A lone tyrosine, set in a helix near the end of the chain, stood out in a site otherwise rich in aliphatic and charged side chains. The site spanned helices and a stretch of loop on the target, a DUF2533 domain-containing protein from Bacillaceae, and the binder was an antibody Fv.

Target sequence: MSVHKGISDQLRQKNREISLFIQLDKEREAAITAAVDRCEANEPFTTDRINELASQINELAKQGSIPTRTYVTNAMIEEYVQKRR

Starting design: VH: QVQLVQSGAEVKKPGSSVKVSCKASGGSIIYHAYSWVRQAPGQGLEYLGEVYAFINKENYNKKFKGRVTITADKSTSTAYMELSSLRSEDTAVYYCARGSYAIAFGGYGLDYWGQGTMVTVSS VL: DVVMTQSPLSLPVTLGQPASISCRSSQSVERLFEPPELNWFQQRPGQSPRRLIYKESTLDSGVPDRFSGSGSGTDFTLKISRVEAEDVGVYYCMQSKEFPLTFGQGTKLEIK

This is the structural model for those sequences.
């Protein structure tokens, strides 16, 4: 059974969704930067955190209006670093 | 389905101001930008700026040197673009369009466009 | 500002033949590991622009699949596999990575 919500409830829900997306996307960008930095330093790295954050973002995107994010592989990080050298 | 309906054509003298309205209906635009783009006769498209009414944020193309002001009234789902100190080269069709969803997504979008408002500046 | 340069600026095409429009940006319009922030618009005579493609290759709703976008970095292409009469108009690329959003000069597609 659905509950009818007033316009202010709908605005609050959208505010929470947008705020969560912004937070998750910032964390994802930071995780990408960390993986790139470790790769540049020839240190072990993973993309697990990057992809966990992308998964959470993509779950939000099922509710509409939020963009999706690409999953990142180790090869993608390595290729990016190689092209910068 | 979002519809954007703009105010009617304007004829203005140099040095005056023009204010064009853009009313949104048929869908939610509240979390999107109202973007403004112009097209001089026979010319390409030029971005003026945008307003995100939800977060009270505006961005202006510095080319217009503070002559453009973009505002929104959430209660009426209407955006306004005001261009001051008009010159003959400001003669153009002015479009509003639905912009990106929140500023964090970049400035892309422009998926729904108004019908355009012709502004003619002549002495 | 990111400068967008289209070629050709005029494109006469025979009905049923393919068409290709090139767009080059003065700097990369990619976000790291995301599709390029590159969009294509069609403006039919006397009409408002209509978005055809966003995120470089994603077709907008209702756009026929004879339209396709490709490219990366600074070089992008819009292709029409078989031009139809209703495709007449001006085509613009637009980058949406950097403010202000900037458009190419336009490519006028005409039927020979």
């Amino acid at each position: 059974m659905s509950v009818h919500k007033g316009i202010s409830d709908q605005l609050r829900q959208k505010n929470r969704e947008i705020s969560l997306f912004i937070q998750l996307d910032k964390e994802r960008e930071a995780a990408i930067t960390a993986a790139v930095d470790r790769c540049e330093a020839n240190e072990p790295f993973t993309t697990d955190r990057i992809n966990e954050l992308a998964s959470q973002i993509n779950e939000l995107a099922k509710q509409g209006s939020i963009p999706t994010r690409t999953y990142v592989t180790n090869a993608m990080i390595e290729e990016y670093v190689q092209k910068r050298r | 389905q979002v519809q954007l309906v703009q105010s009617g054509a304007e004829v203005k003298k140099p040095g005056s101001s023009v204010k064009v309205s853009c009313k949104a209906s048929g869908g939610s635009i509240i979390y999107h930008a109202y973007s403004w783009v112009r097209q001089a006769p026979g010319q390409g498209l030029e971005y003026l700026g945008e307003v995100y009414a939800f977060i009270n944020k505006e961005n202006y193309n510095k080319k217009f040197k503070g002559r453009v002001t973009i505002t929104a009234d959430k209660s009426t789902s209407t955006a306004y673009m005001e261009l001051s100190s008009l010159r003959s080269e400001d003669t153009a069709v002015y479009y509003c369009a639905r912009g990106s969803y929140a500023i964090a997504f970049g400035g892309y979008g422009l998926d729904y466009w108004g019908q355009g408002t012709m502004v003619t500046v002549s002495s | 500002d990111v400068v967008m340069t289209q070629s050709p600026l005029s494109l006469p095409v025979t009905l049923g033949q393919p068409a290709s429009i090139s767009c080059r940006s003065s700097q990369s319009v990619e976000r790291l590991f995301e599709p390029p922030e590159l969009n294509w618009f069609q403006q039919r005579p006397g009409q408002s622009p209509r978005r055809l493609i966003y995120k470089e290759s994603t077709l907008d709703s209702g756009v026929p699949d004879r339209f396709s976008g490709s490219g990366s970095g600074t070089d992008f292409t819009l292709k029409i596999s078989r031009v139809e009469a209703e495709d007449v108009g001006v085509y613009y690329c637009m980058q949406s990575k950097e403010f202000p959003l900037t458009f190419g000069q336009g490519t006028k597609l005409e039927i020979k």

All the structures and binding outcomes here came from computation, and none was measured. Residues are numbered sequentially along each chain, not by an antibody convention. Each mutant was made from, and compared with, the best design so far, called the baseline.

The first mutation was heavy-chain F54L, in CDR-H2. The starting design could not be placed reliably on the target, so the phenylalanine had no assignable contacts. The mutant was expected to be a stronger binder and became the baseline. Its leucine lay against target K14 and I18, suggesting that an aliphatic side chain suited the surface formed by an isoleucine and the hydrocarbon stem of a lysine.

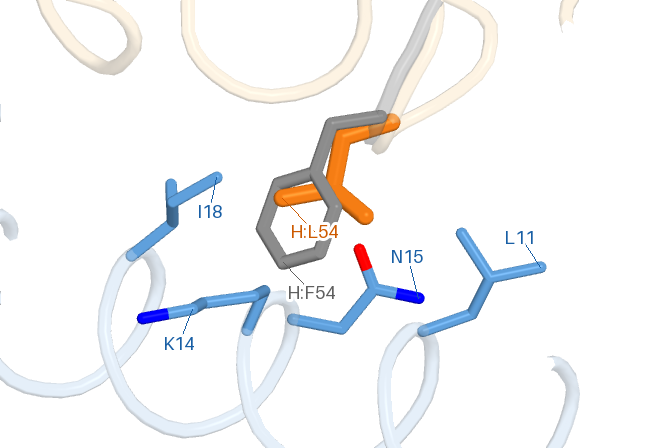
Heavy-chain F54L, with the old binder laid onto the new pose, the old side chain in gray, the new one in orange, and target L11, K14, N15 and I18 in blue. Throughout, dashed lines are the polar contacts of just the one model drawn; the text goes by what most predictions agree on, which may be fewer bonds.

Light-chain P36A replaced a CDR-L1 proline that had no consistent contact with the target. Predicted binding was about the same, and the baseline stood. The alanine found no partner either. Elsewhere, heavy-chain A102 lost its backbone hydrogen bond with target S65 and heavy-chain I103 left target I18, at no evident cost.

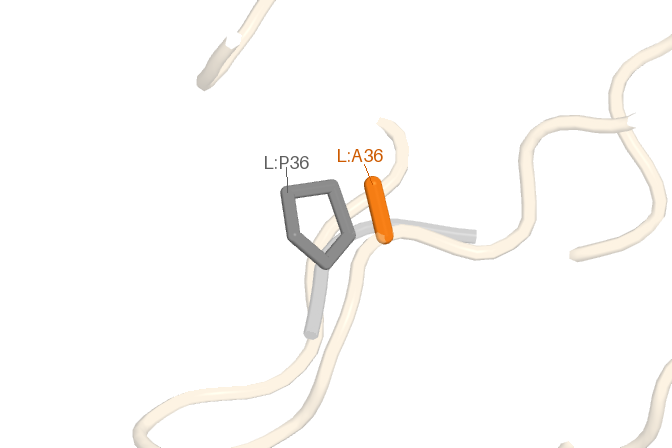
Light-chain P36A, with no target residue near enough to be drawn.

Light-chain E34D shortened a glutamate that formed a salt bridge with target R28, rested against target R69 and T70, and hydrogen-bonded to both the backbone and side chain of T70. This mutant was expected to be a weaker binder and was dropped. Aspartate kept the salt bridge and hydrogen bonds, but lost the packing and sat near the negative charge of target E29. Heavy-chain I103 also left target I18. Glutamate's extra methylene probably supplied packing while holding the carboxylate clear of a repelling neighbour.

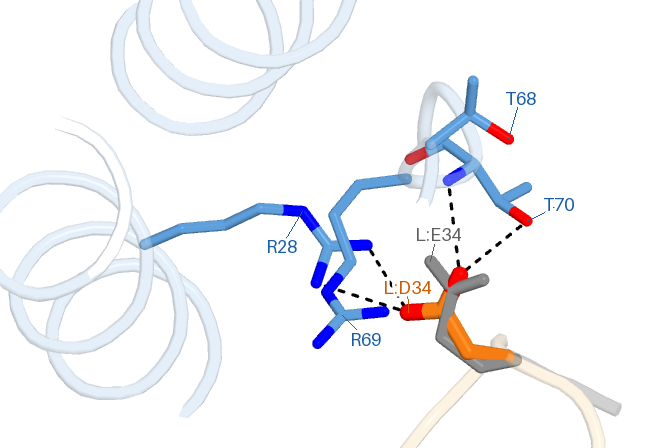
Light-chain E34D beside target R28, T68, R69 and T70.

Four heavy-chain mutations came together: A53L, I55L, Y101I and F105Y. Beforehand, A53 and F105 had no regular partners, I55 grazed target N15, and Y101 lay along target S65, I66 and P67. The combination was expected to be a stronger binder, and all four were carried forward.

Heavy-chain L53 still made no consistent contact, but L55 settled against target N15 and I101 met target I18. Heavy-chain Y105 packed against target F21 and I22 and hydrogen-bonded through its backbone to target R69. Meanwhile heavy-chain A102 lost its bond to target S65, and heavy-chain I103 left target I18 and F21. The new coverage of the hydrophobic helix face may have outweighed those losses, though no single mutation could be credited.

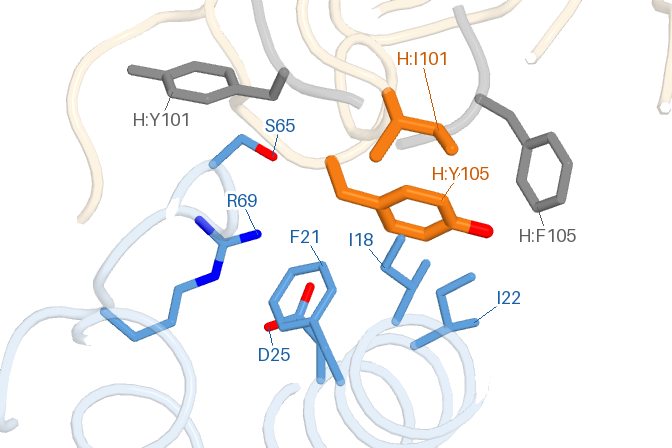
Heavy-chain F105Y and Y101I, with the old binder laid onto the new pose, near target I18, F21, I22, D25, S65 and R69.

Heavy-chain Y31R changed a CDR-H1 tyrosine that leaned on target K14. A weaker binder was predicted, so the tyrosine stayed. Arginine still packed against K14, but brought a positive charge close to the lysine's own, and repulsion was the likely cost.

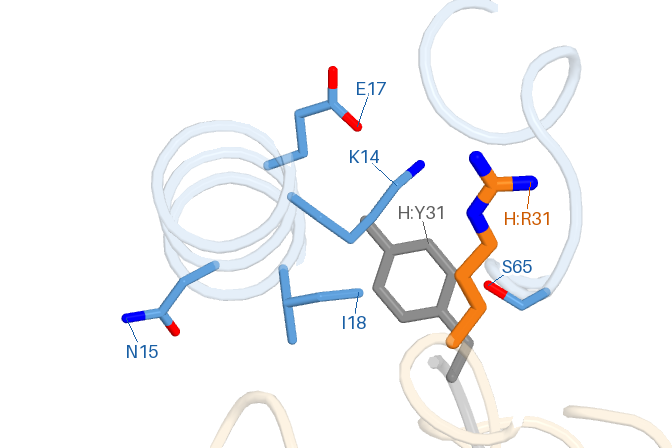
Heavy-chain Y31R with target K14, N15, E17, I18 and S65.

Light-chain F33D replaced a phenylalanine whose ring sat among target I32, V72, M76, I77 and Y80, and whose backbone hydrogen-bonded to target T70. The mutant was expected to be a far weaker binder and was discarded. It no longer had a reliable placement on the target. Those side chains formed a hydrophobic pocket, where a small carboxylate would presumably leave empty space and shed its water without compensation.

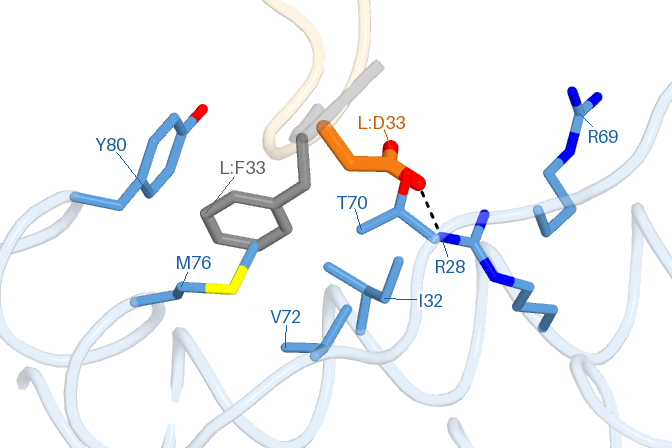
Light-chain F33D with target R28, I32, R69, T70, V72, M76 and Y80.

Heavy-chain L54K was paired with light-chain R31Q. The leucine had touched target L11, K14 and N15, with a backbone hydrogen bond to N15, while the arginine formed a salt bridge with target E29 and lay near the like charge of target R69. Together they were expected to give a far weaker binder, and neither was kept.

The lysine traded the leucine's contacts for a hydrogen bond to target S19, and the glutamine had no steady partner. Heavy-chain I101 replaced Y105 against target F21, and heavy-chain Y108 reached target P67. Either the lost packing or the lost salt bridge could have been responsible, or both.

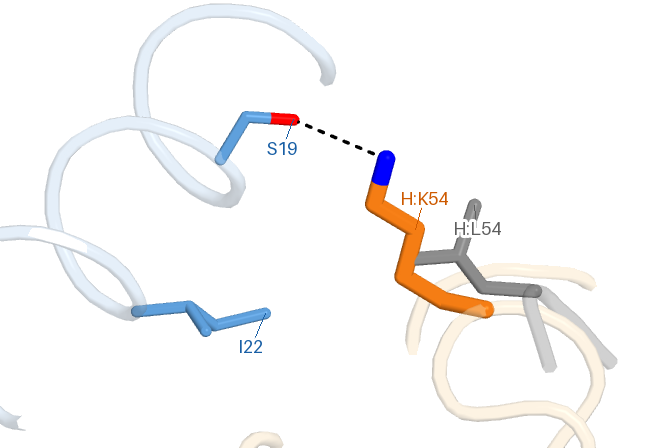
Heavy-chain L54K, with the old binder laid onto the new pose, near target S19 and I22.

Light-chain L32M altered a leucine lying against target I32 and Y80. The result was expected to be a weaker binder, leaving the baseline in place. Methionine touched the same residues, so the contacts did not explain the difference, although its more flexible side chain may have cost more to hold still.

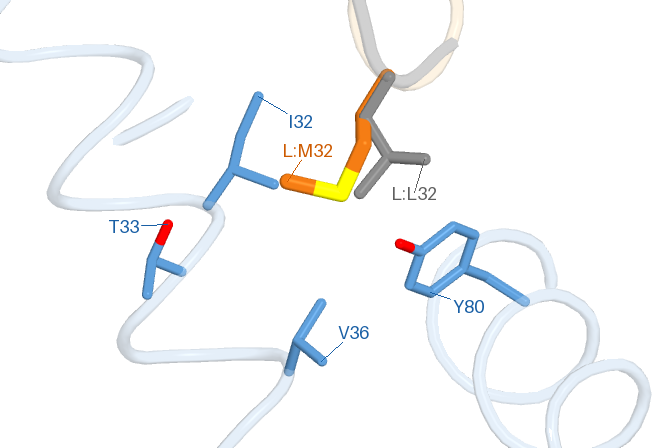
Light-chain L32M beside target I32, T33, V36 and Y80.

Heavy-chain Y31D and A102L changed the tyrosine resting on target K14 and a CDR-H3 alanine that only brushed target F21, S65 and P67. This pair was expected to make a stronger binder, and both entered the baseline.

The aspartate kept the packing against K14 and added a salt bridge to it. The leucine spread across target I18, F21, I22, I66 and P67, while light-chain L32 lost touch with target I32. Charge pairing fitted the earlier result with arginine at heavy-chain position 31, but added hydrophobic contact was also plausible, and the two effects were not separated.

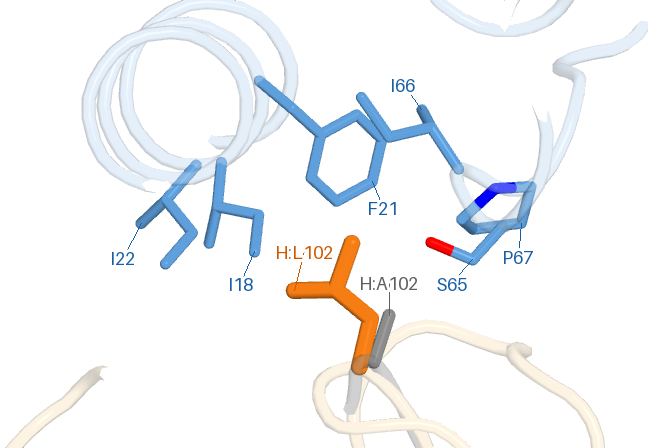
Heavy-chain A102L among target I18, F21, I22, S65, I66 and P67.

Heavy-chain G107N came with light-chain F33A. The glycine had skimmed target P67, and the phenylalanine occupied the hydrophobic pocket. The prediction was a far weaker binder, and both mutations were set aside.

The asparagine made no consistent contact, and the alanine touched only target T70, keeping the backbone hydrogen bond. The binder shifted, with heavy-chain I101 and L102 losing helix contacts while heavy-chain L54 and L55 and light-chain L32 gained some. An emptied pocket was the likely cause, in keeping with F33D, though replacing the glycine may have contributed.

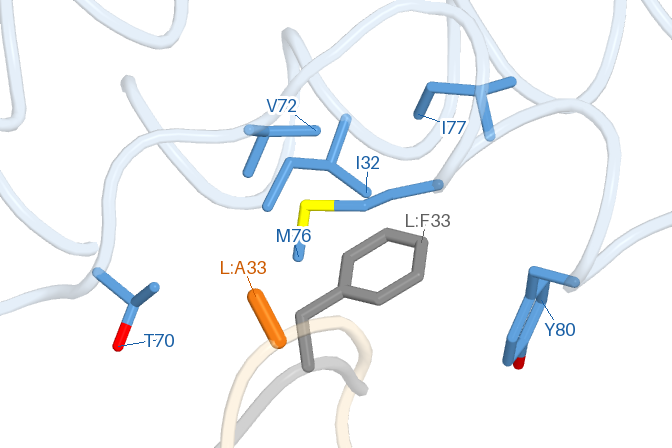
Light-chain F33A with target I32, T70, V72, M76, I77 and Y80.

Light-chain E30R reversed the charge of a CDR-L1 residue with no regular target partner. The mutant was expected to be a stronger binder and took over as the baseline. Arginine had no regular partner either, and the contact changes lay in the heavy chain. There, L54 gained a backbone hydrogen bond to target N15, L54 and L55 replaced I101 and L102 against target I18, and L102 left target F21. No direct contact explained the gain, which might have reflected loop shape or longer-range electrostatics.

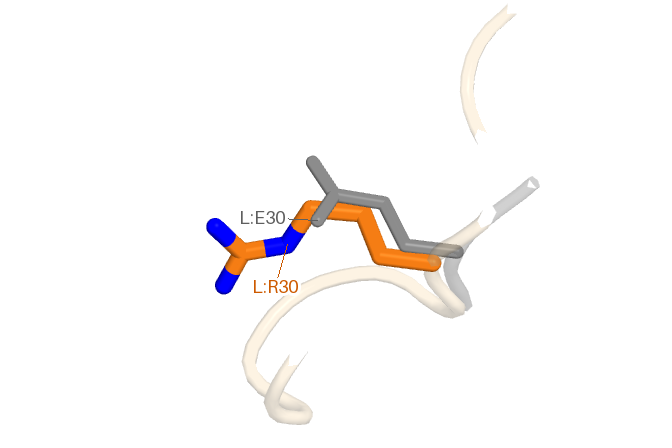
Light-chain E30R, with no target residue close enough to appear.

Light-chain F33I put a branched aliphatic side chain in place of the ring touching target I32, V72, M76, I77 and Y80. It was expected to yield a weaker binder and was not adopted. Isoleucine lost M76 but kept the other pocket contacts. Heavy-chain H32 gained target S65, and heavy-chain Y105 regained target F21 and R69. Hydrophobicity alone seemed insufficient, and the ring's size and flat shape probably filled the pocket better.

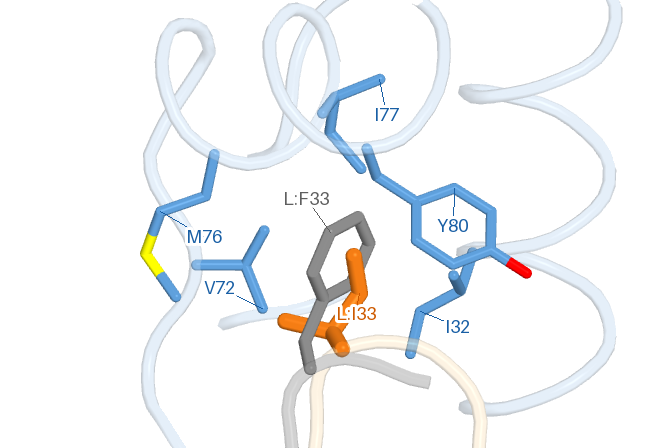
Light-chain F33I among target I32, V72, M76, I77 and Y80.

Heavy-chain H32Y and D111G replaced a histidine that grazed target S65 and an aspartate with no consistent target contact. The mutant was expected to be neither a stronger nor a weaker binder, so the baseline remained. Neither new residue engaged the target. In the heavy chain, I101 took over target I18 from L54 and L55, L102 gained target F21 and I66, and S100 left target S65. These exchanges may have roughly cancelled.

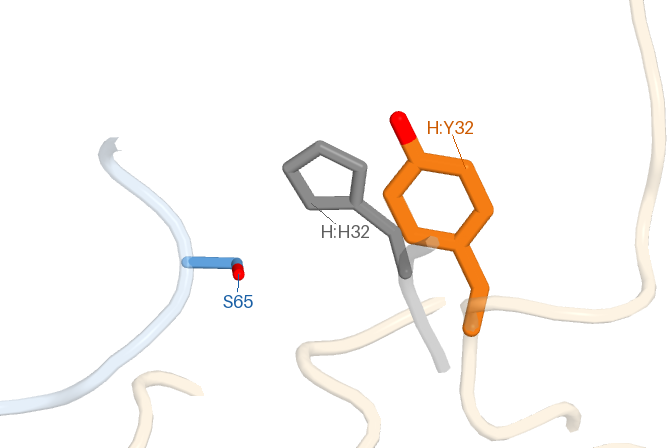
Heavy-chain H32Y in the double mutant, with target S65.

Heavy-chain H32Y was then made alone, again replacing the histidine at the edge of target S65. Expected binding was essentially unchanged, and the histidine was retained. This time the tyrosine packed against S65, but covering a small polar residue apparently added little.

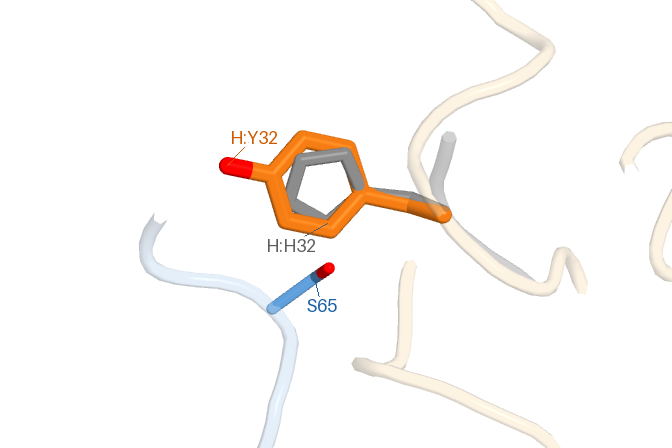
Heavy-chain H32Y as a single mutation, with target S65.

Heavy-chain I30V trimmed an isoleucine that rested on target L11. A binder of similar strength was predicted, and the mutation was not carried forward. Valine still reached L11, as heavy-chain K74 now did too, so the missing carbon seemed dispensable.

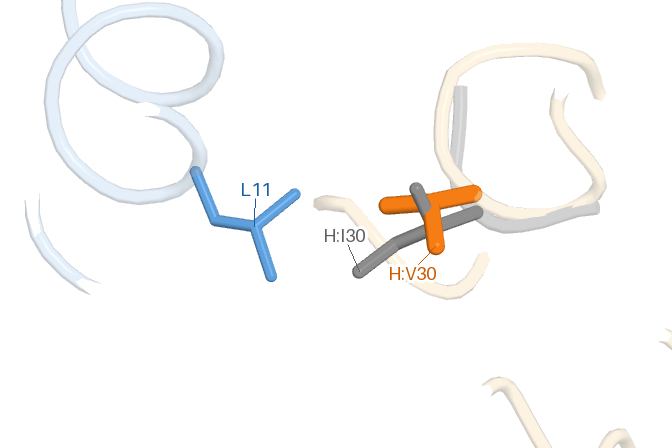
Heavy-chain I30V beside target L11.

Heavy-chain S100Y was combined with light-chain F33V. The serine had lain against target S65, and the phenylalanine against target I32, V72, M76, I77 and Y80. This mutant was expected to be a weaker binder, and the baseline held.

The tyrosine still touched S65, whereas the valine reached only I32 and Y80. Light-chain L32 also left target Y80, and light-chain R31 moved away from target R69. Heavy-chain H32, Y105 and Y108 gained contacts along the target loop. An underfilled pocket again offered the simplest reading, though the tyrosine's share was unknown.

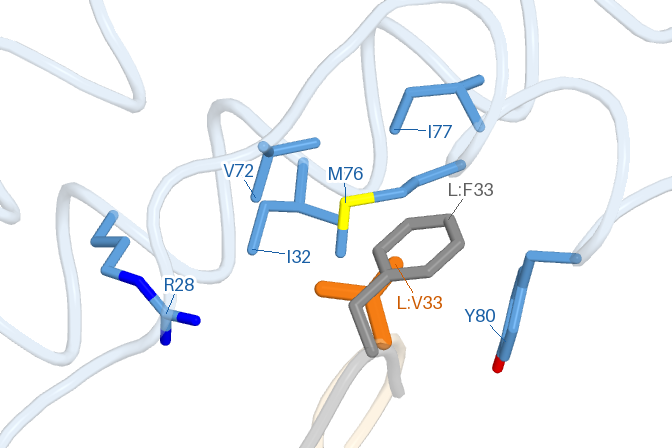
Light-chain F33V with target R28, I32, V72, M76, I77 and Y80.

Heavy-chain Y52V removed a CDR-H2 ring that made only glancing contact with target I18. The mutant was expected to bind about as well as the baseline and was not kept. Valine had no steady partner. In the heavy chain, I101 and L102 returned to target I18 and L102 to target F21, while L54 lost I18 and its hydrogen bond to target N15, and S100 left target S65. The helix face appeared to accept more than one packing arrangement.

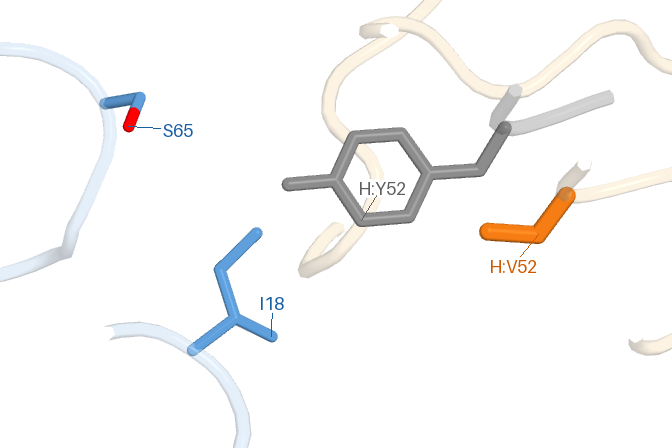
Heavy-chain Y52V near target I18 and S65.

The best design overall was the baseline established by light-chain E30R, which also carried heavy-chain Y31D, A53L, F54L, I55L, Y101I, A102L and F105Y. It was expected to be a far stronger binder than the starting design, and its interface was predicted with confidence.

Final design: VH: QVQLVQSGAEVKKPGSSVKVSCKASGGSIIDHAYSWVRQAPGQGLEYLGEVYLLLNKENYNKKFKGRVTITADKSTSTAYMELSSLRSEDTAVYYCARGSILIAYGGYGLDYWGQGTMVTVSS VL: DVVMTQSPLSLPVTLGQPASISCRSSQSVRRLFEPPELNWFQQRPGQSPRRLIYKESTLDSGVPDRFSGSGSGTDFTLKISRVEAEDVGVYYCMQSKEFPLTFGQGTKLEIK

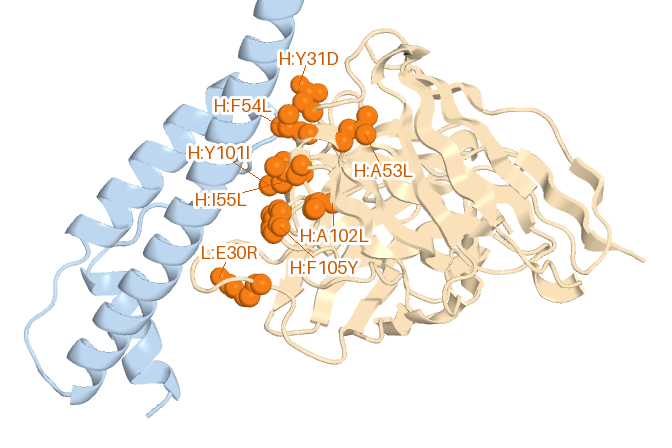
The whole final complex, with the target in pale blue, the binder in pale orange, and side chains that differ from the start as orange spheres.

Above all, the predictions favored a large aromatic side chain in the pocket formed by target I32, V72, M76, I77 and Y80. Light-chain F33 supplied it, and every mutant that replaced it was expected to be a weaker binder, most severely those carrying aspartate or alanine. Beside it, leucine was preferred to methionine at light-chain position 32, against target Y80. Glutamate was preferred to aspartate at light-chain position 34, where it paired with target R28 and hydrogen-bonded to target T70.

On the helix face running from target L11 to I22, the predictions favored hydrophobic coverage. Heavy-chain I30 met target L11, heavy-chain L54 and L55 covered target I18, and heavy-chain I101 and Y105 met target F21 and I22, although only L54 showed a predicted benefit on its own. An acid at heavy-chain position 31 complemented target K14, and arginine at light-chain position 30 was favored without any steady contact. Extra bulk beside target S65 brought no evident gain. The changes to avoid, according to the predictions, were shrinking or charging the pocket residue, bringing an acid close to target E29, and placing a positive charge opposite target K14.